# Designing a minibinder against a DUF4325 domain-containing protein

How can one small protein complement a surface that is both oily and charged? This site on a DUF4325 domain-containing protein from Pseudomonadota mixes isoleucine, valine, phenylalanine and proline with charged and polar side chains. A binder must cover the nonpolar groups while leaving the polar ones either a partner or access to water.

Target sequence: MVEIVIDIAKDFSRAPAGRFVSDGPNSGERFREQFLLPALHNNQRMAINLDGTRGLGSSFLEEAFGGLNRAGFSRDILLKSLKLISRDSSLVSEIQSYWQ

Starting binder, 87 residues: GLLSEKEFREKVKELVEEFVKRLEEKGYEIKELEVNINEAEGDDPARAVIYIKASNPEKEKPYLLILVNSEEEEYEEVAKEYLSLVD

A model of the two together, with the target as the first chain:
């Protein structure tokens, strides 16, 4: 199975913002629903490039990635399925801190 | 090498039609279909993001996210891999 490579800035938005779709089209909820959940439901591993946007706010990140835990995917599964790539290791740590 | 913008858009259209055809042949109803194409920039190839939400009352609902780019060799390998998910 080919690993899916997702570049948030190039594939989703250079300006991700907000938590829910009611906050805007580039929200954490939209990224979770259209990018992350489909791949997880198909048992596909993902490499996700977090760099290149104008910024990633905590509300976006928690809804997109913490929402995976709420959708029923355990921390162990998420750590195996999602490879987070960033020049900023604190960003990776923040995202992983949302998983239990 | 990179496919031209016209060639890439044609290949993406054909790929989407083939996905829809195979899903419908398996009894799925297409609920959402979104295709977004981002043009090449410098050395970065063009990229297409295809999202398909389908449903079938007797099967688990597939969400399909298909990510392809205009590097011709990579496109062919990746598209083949994605199509195998709906064989």

Every structure and binding outcome here comes from computation, with none measured in the laboratory.

The starting binder meets the target with three strands, nearby loops and its second helix. Each candidate makes one swap in the template, meaning the best design so far.

## R47M

How does R47M compare with the template in predicted affinity?

Result: It falls far short. On the binder's second strand, Arg47 forms a salt bridge with target Asp11 and lies against target Lys10 despite their like charges. With methionine, no reliable binding arrangement emerges. Losing the salt bridge probably costs more than relieving the repulsion gains, and Arg47 stays.

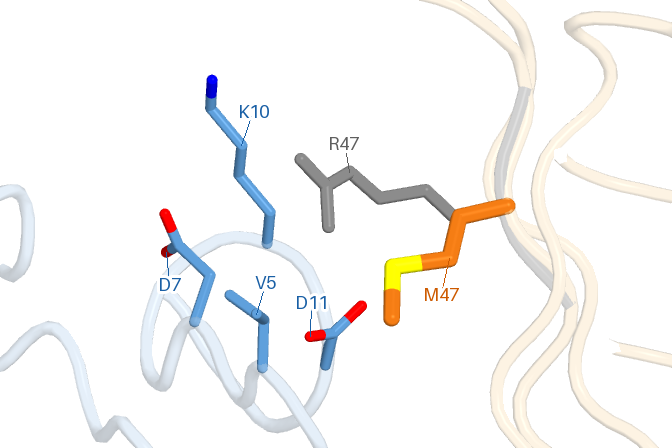
R47M laid onto the earlier design's pose, with the old side chain gray, the new one orange, and target Val5, Asp7, Lys10 and Asp11 blue. Only one of the repeated predictions is pictured each time, with dashes for its possible hydrogen bonds; the description keeps to bonds found in a majority of the models.

## Y51H

Is Y51H a predicted improvement over the template?

Result: No, it is on par. Tyr51, on the binder's second strand, rests against target Gln34 and Pro38. Histidine keeps the Gln34 contact and hydrogen-bonds to that residue's backbone, but loses Pro38. Binder Glu34 and Glu81 also lose hydrogen bonds, so gains and losses may cancel. The template keeps tyrosine.

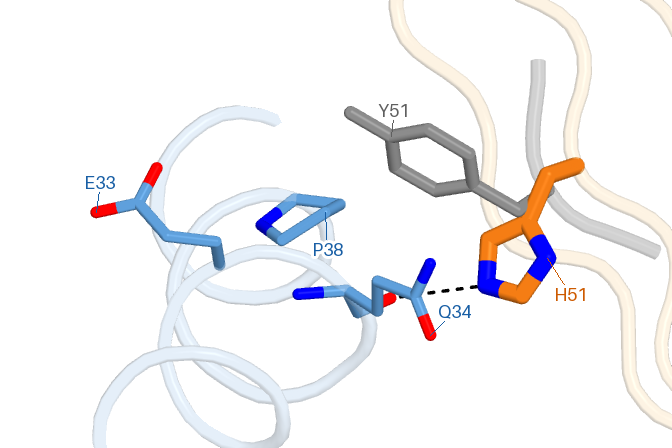
Y51H with target Glu33, Gln34 and Pro38.

## E34F

Does E34F gain or lose predicted affinity?

Result: It loses affinity. Binder Glu34, on the first strand, hydrogen-bonds to target Gln34. Phenylalanine cannot make that bond, and the candidate's placement becomes uncertain. A bulky nonpolar ring seems ill suited to this polar spot, and the swap is dropped.

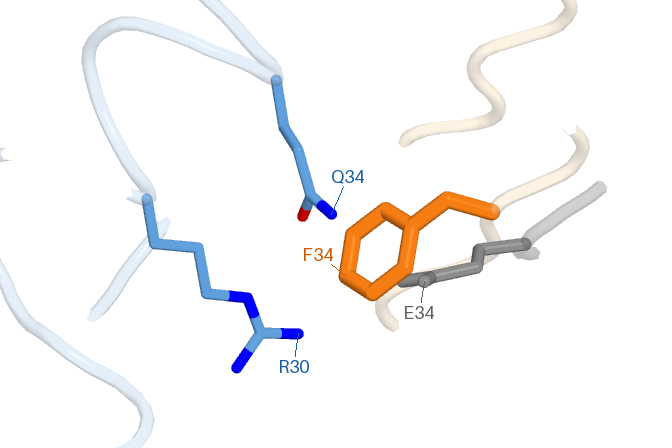
E34F with target Arg30 and Gln34.

## E34N

Does E34N weaken the modelled interaction?

Result: No, it is essentially unaffected. Asparagine only grazes target Gln34, and binder Asp44 loses its salt bridge to target Lys10. However, binder Glu32 now pairs with target Arg30, and binder Asn38 hydrogen-bonds to target Asp11. These new polar links plausibly compensate. The template is unchanged.

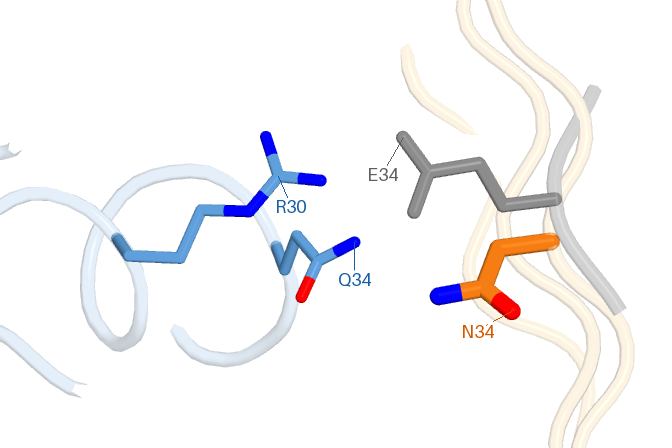
E34N beside target Arg30 and Gln34.

## L65W

Is the L65W candidate expected to bind more tightly than the template?

Result: No, far less tightly. Leu65, on the binder's third strand, makes a nonpolar contact with target Phe35. Tryptophan is also hydrophobic, but leaves no dependable model of the complex. Its double ring is probably too large for the space, so leucine stays.

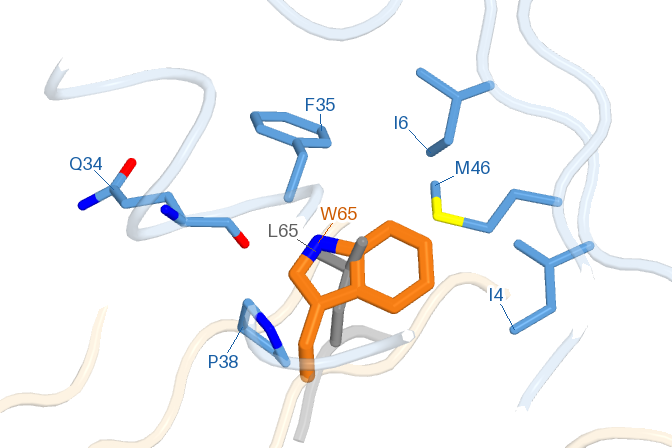
L65W among target Ile4, Ile6, Gln34, Phe35, Pro38 and Met46.

## Y63H

How does Y63H measure up to the template in computed affinity?

Result: It outperforms the template. In a binder loop, Tyr63 lies against target Pro38 and His41 and makes a backbone hydrogen bond to target Asn42. Histidine keeps the Pro38 contact and the bond while giving up His41. A smaller, more polar ring may sit more comfortably here, though no new contact explains the gain. This candidate becomes the template.

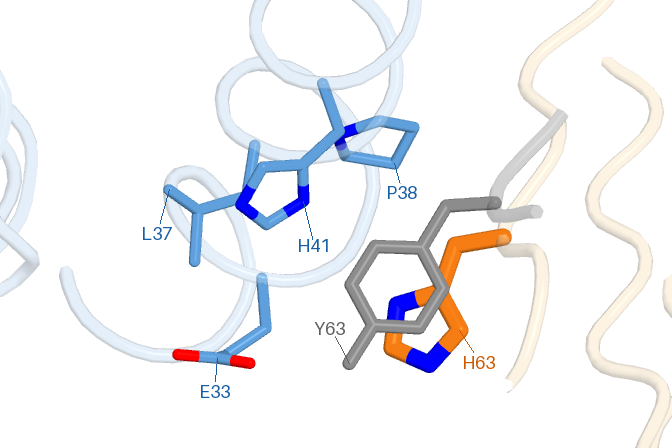
Y63H with target Glu33, Leu37, Pro38 and His41.

## L65F

Does L65F improve on the template's predicted binding?

Result: No, it is a large step backward. Binder Leu65 now touches both Phe35 and Pro38 of the target, whereas the phenylalanine candidate cannot be placed with confidence. Together with the tryptophan result, this suggests that the patch needs leucine's compact, branched shape as well as its oiliness. Leucine is retained.

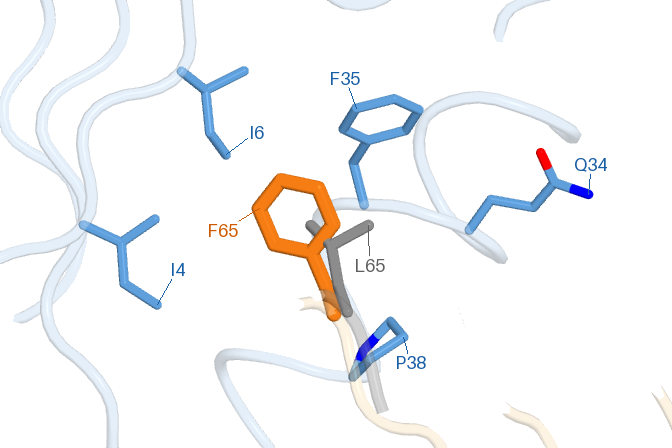
L65F among target Ile4, Ile6, Gln34, Phe35 and Pro38.

## E81W

Is E81W predicted to gain or lose affinity?

Result: It loses affinity. Glu81, on the binder's second helix, sits against target Val2. Tryptophan keeps that contact and reaches target Gln44, which also gains a hydrogen bond from binder Tyr82. Meanwhile, binder Glu34 loses its bond to target Gln34. The large ring may shift the binder at the expense of contacts elsewhere, and it is not kept.

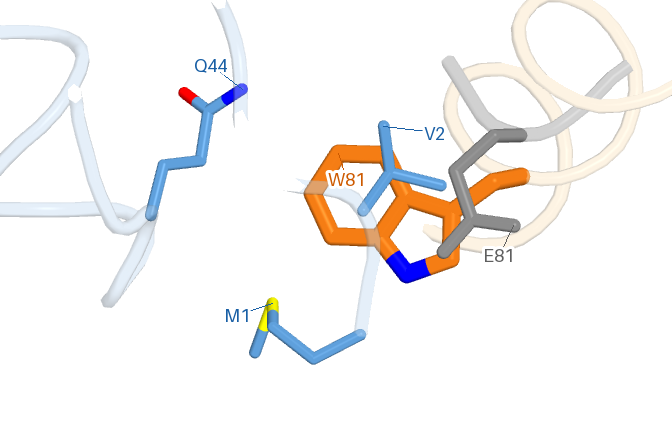
E81W with target Met1, Val2 and Gln44.

## E81A

Does E81A weaken the computed interaction?

Result: No, it is about the same. Alanine still touches target Val2, while binder Glu34 gains a salt bridge to target Arg30 and binder Leu67 meets target Asp11. Position 81 apparently needs neither a charge nor a long side chain. With no clear gain, the template keeps Glu81.

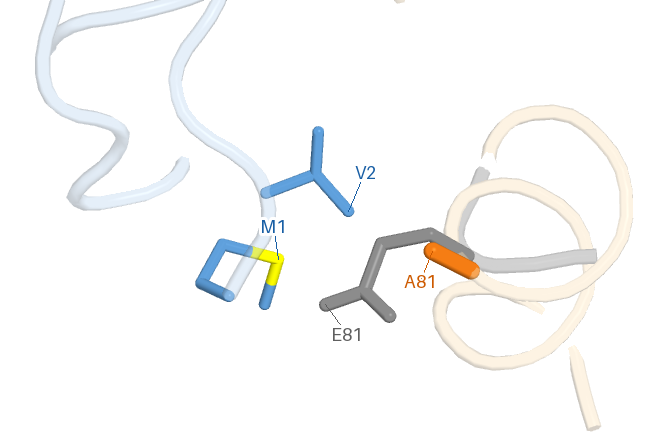
E81A with target Met1 and Val2.

## E81F

Is the E81F candidate predicted to bind more tightly than the template?

Result: No, less tightly. Like tryptophan, phenylalanine adds target Gln44 to the existing Val2 contact, and binder Glu34 again loses its hydrogen bond to target Gln34. Binder Arg47 also stops resting on target Lys10. The repeated pattern suggests that bulk here disturbs the wider fit. The swap is set aside.

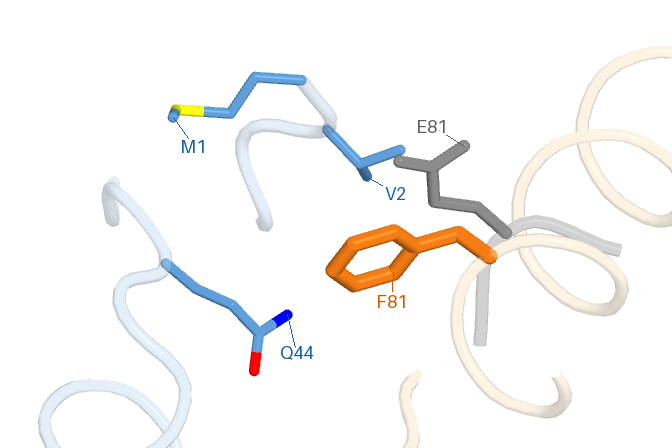
E81F with target Met1, Val2 and Gln44.

## L64P

Where does L64P stand against the template in predicted affinity?

Result: It falls well short, by a large margin. Binder Leu64, on the third strand, only brushes target Pro38 and Asn42, yet proline leaves no trustworthy bound arrangement. Proline lacks a backbone amide hydrogen and restricts the chain's angles, so it probably distorts the strand that positions binder Leu65. Leu64 stays.

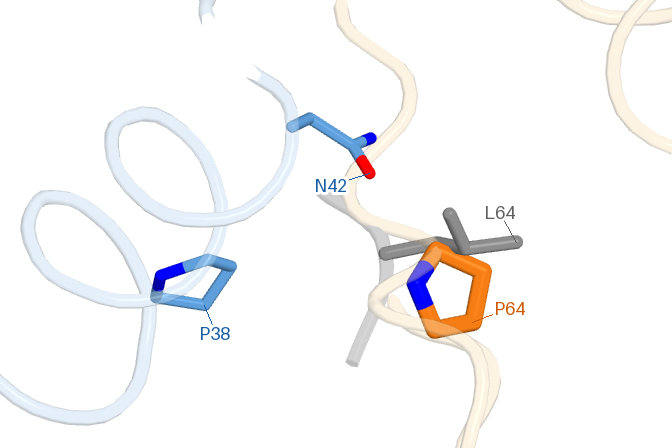
L64P with target Pro38 and Asn42.

## E32Q

Is E32Q an improvement in modelled binding?

Result: Yes, an improvement. On the binder's first strand, glutamate and glutamine alike make only glancing contact with target Gln34. The differences appear at binder His63, which now touches target Leu37 and hydrogen-bonds to target His41. Removing a charge may let the binder settle differently, but the local contacts do not explain how. The new template carries E32Q and Y63H.

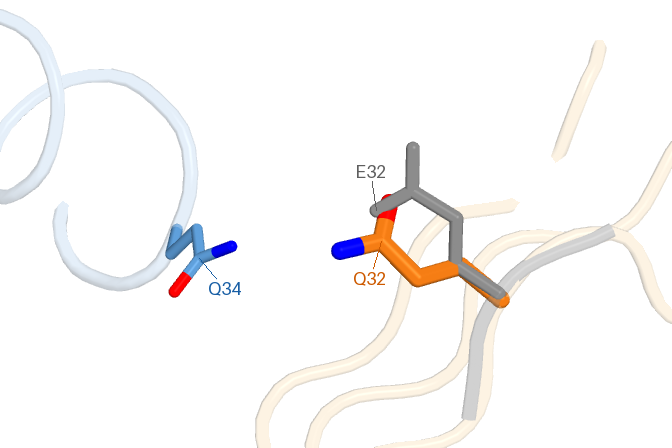
E32Q with target Gln34.

## P62I

Does P62I gain or lose computed affinity?

Result: Neither; it is about unchanged. Neither proline nor isoleucine holds a lasting target contact from this binder loop position, so the added nonpolar surface seems to go unused. Binder His63 loses its Leu37 contact and His41 hydrogen bond on the target, suggesting that those links matter little by themselves. Pro62 stays.

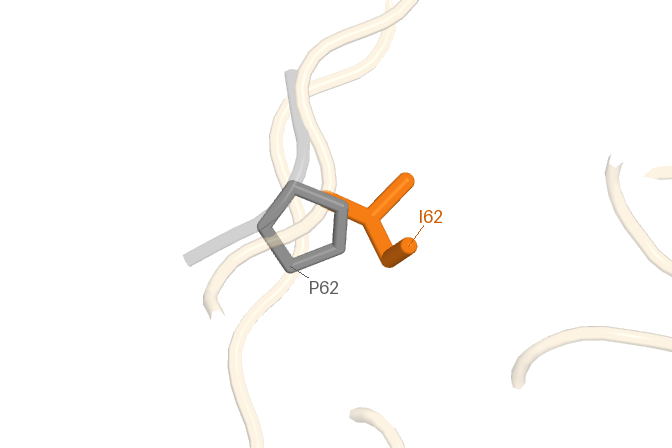
P62I, with no target residue close enough to be drawn.

## E34N with E32Q and Y63H

Does E34N weaken the predicted interaction in this template?

Result: Yes, severely. Binder Glu34 only skims target Arg30 and Gln34 here, yet asparagine leaves the complex without a reliable geometry. When this swap was tolerated earlier, binder Glu32 paired with target Arg30. That binder position is now neutral, so E34N may remove the remaining acid able to answer the arginine. This is an inference, since the templates also differ at position 63. Glu34 is kept.

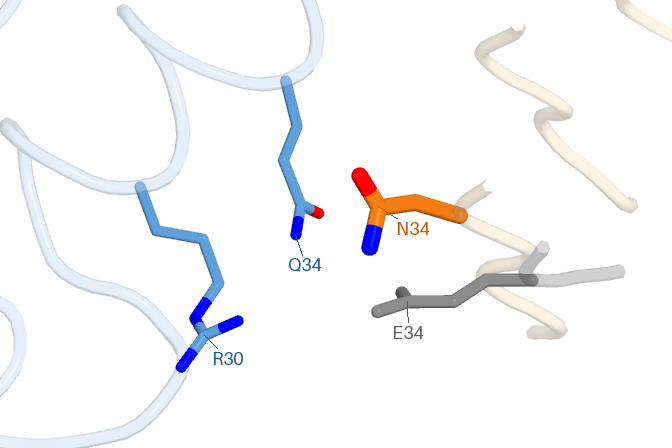
E34N near target Arg30 and Gln34.

## H63D

Is the H63D candidate expected to bind more tightly than the template?

Result: Yes, far more tightly. Aspartate keeps histidine's contact with target Pro38 and the backbone hydrogen bond to target Asn42, while letting go of target Leu37 and His41. Binder Pro62 now settles against target His41 and Asn42, although binder Leu65 loses target Pro38.

Farther away, binder Arg47 leaves the like charge of target Lys10 and hydrogen-bonds to the backbone of target Val5. The short acidic side chain may allow a better seating of the whole binder, with less repulsion. This candidate becomes the template.

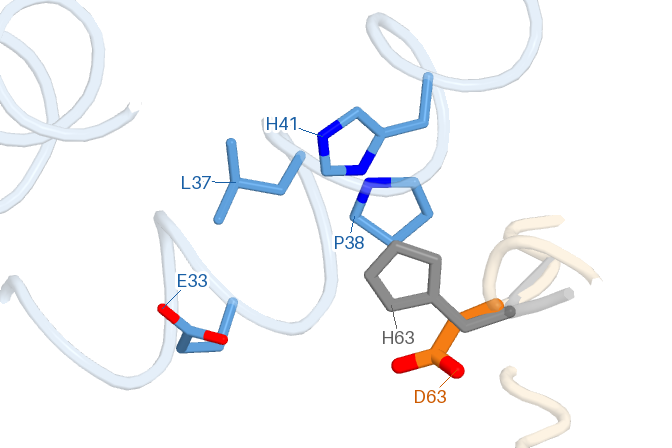
H63D with target Glu33, Leu37, Pro38 and His41.

## E81F with E32Q and H63D

How does E81F compare with this template in predicted affinity?

Result: It falls short. Binder Glu81 here touches target Val2 and hydrogen-bonds to its backbone. Phenylalanine contacts target Val2 and Gln44 but cannot make that bond. Binder Tyr82 and Leu85 gain contacts with target Gln44 and Asn42, respectively, while binder Leu67 loses target Asp11. Once again, extra contacts around a large ring seem not to repay the disturbance, and Glu81 stays.

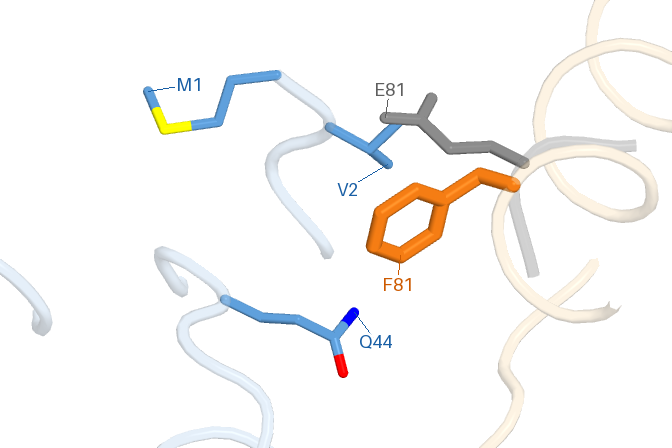
E81F beside target Met1, Val2 and Gln44.

## The final design

The best design overall is the H63D candidate, which differs from the start by E32Q and Y63D. Its predicted binding is far better than the starting binder's, and its interface is modelled with confidence.

Final sequence: GLLSEKEFREKVKELVEEFVKRLEEKGYEIKQLEVNINEAEGDDPARAVIYIKASNPEKEKPDLLILVNSEEEEYEEVAKEYLSLVD

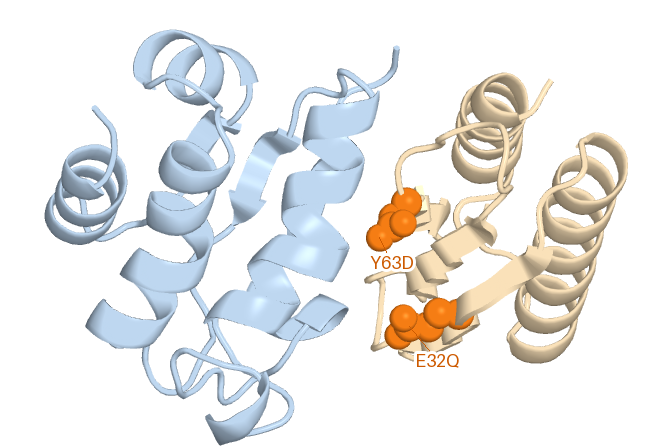
The whole final complex, with the target pale blue, the binder pale orange and the side chains that differ from the start as orange spheres.

## What this target wants from a binder

The predictions favor compact nonpolar side chains over the target's oily patch. Binder Leu65 meets target Phe35, and both larger aromatic replacements fare very poorly. Binder Val49 and Leu67 cover target Phe35 and Ile6, though neither is tested by a swap.

Around that patch, the predictions favor complementary charges: binder Arg47 for target Asp11, and binder Glu34 for target Arg30. Neutral glutamine is preferred at binder position 32, apparently provided that position 34 stays acidic.

In the binder loop facing target Pro38, His41 and Asn42, the models prefer a small polar residue at position 63, with aspartate ahead of histidine and histidine ahead of tyrosine. Binder position 51 accepts tyrosine or histidine, and position 81 accepts glutamate or alanine in the template tested.

The predictions argue against large rings at binder positions 34, 65 and 81, proline at strand position 64, methionine in place of Arg47, and neutral residues at both 32 and 34.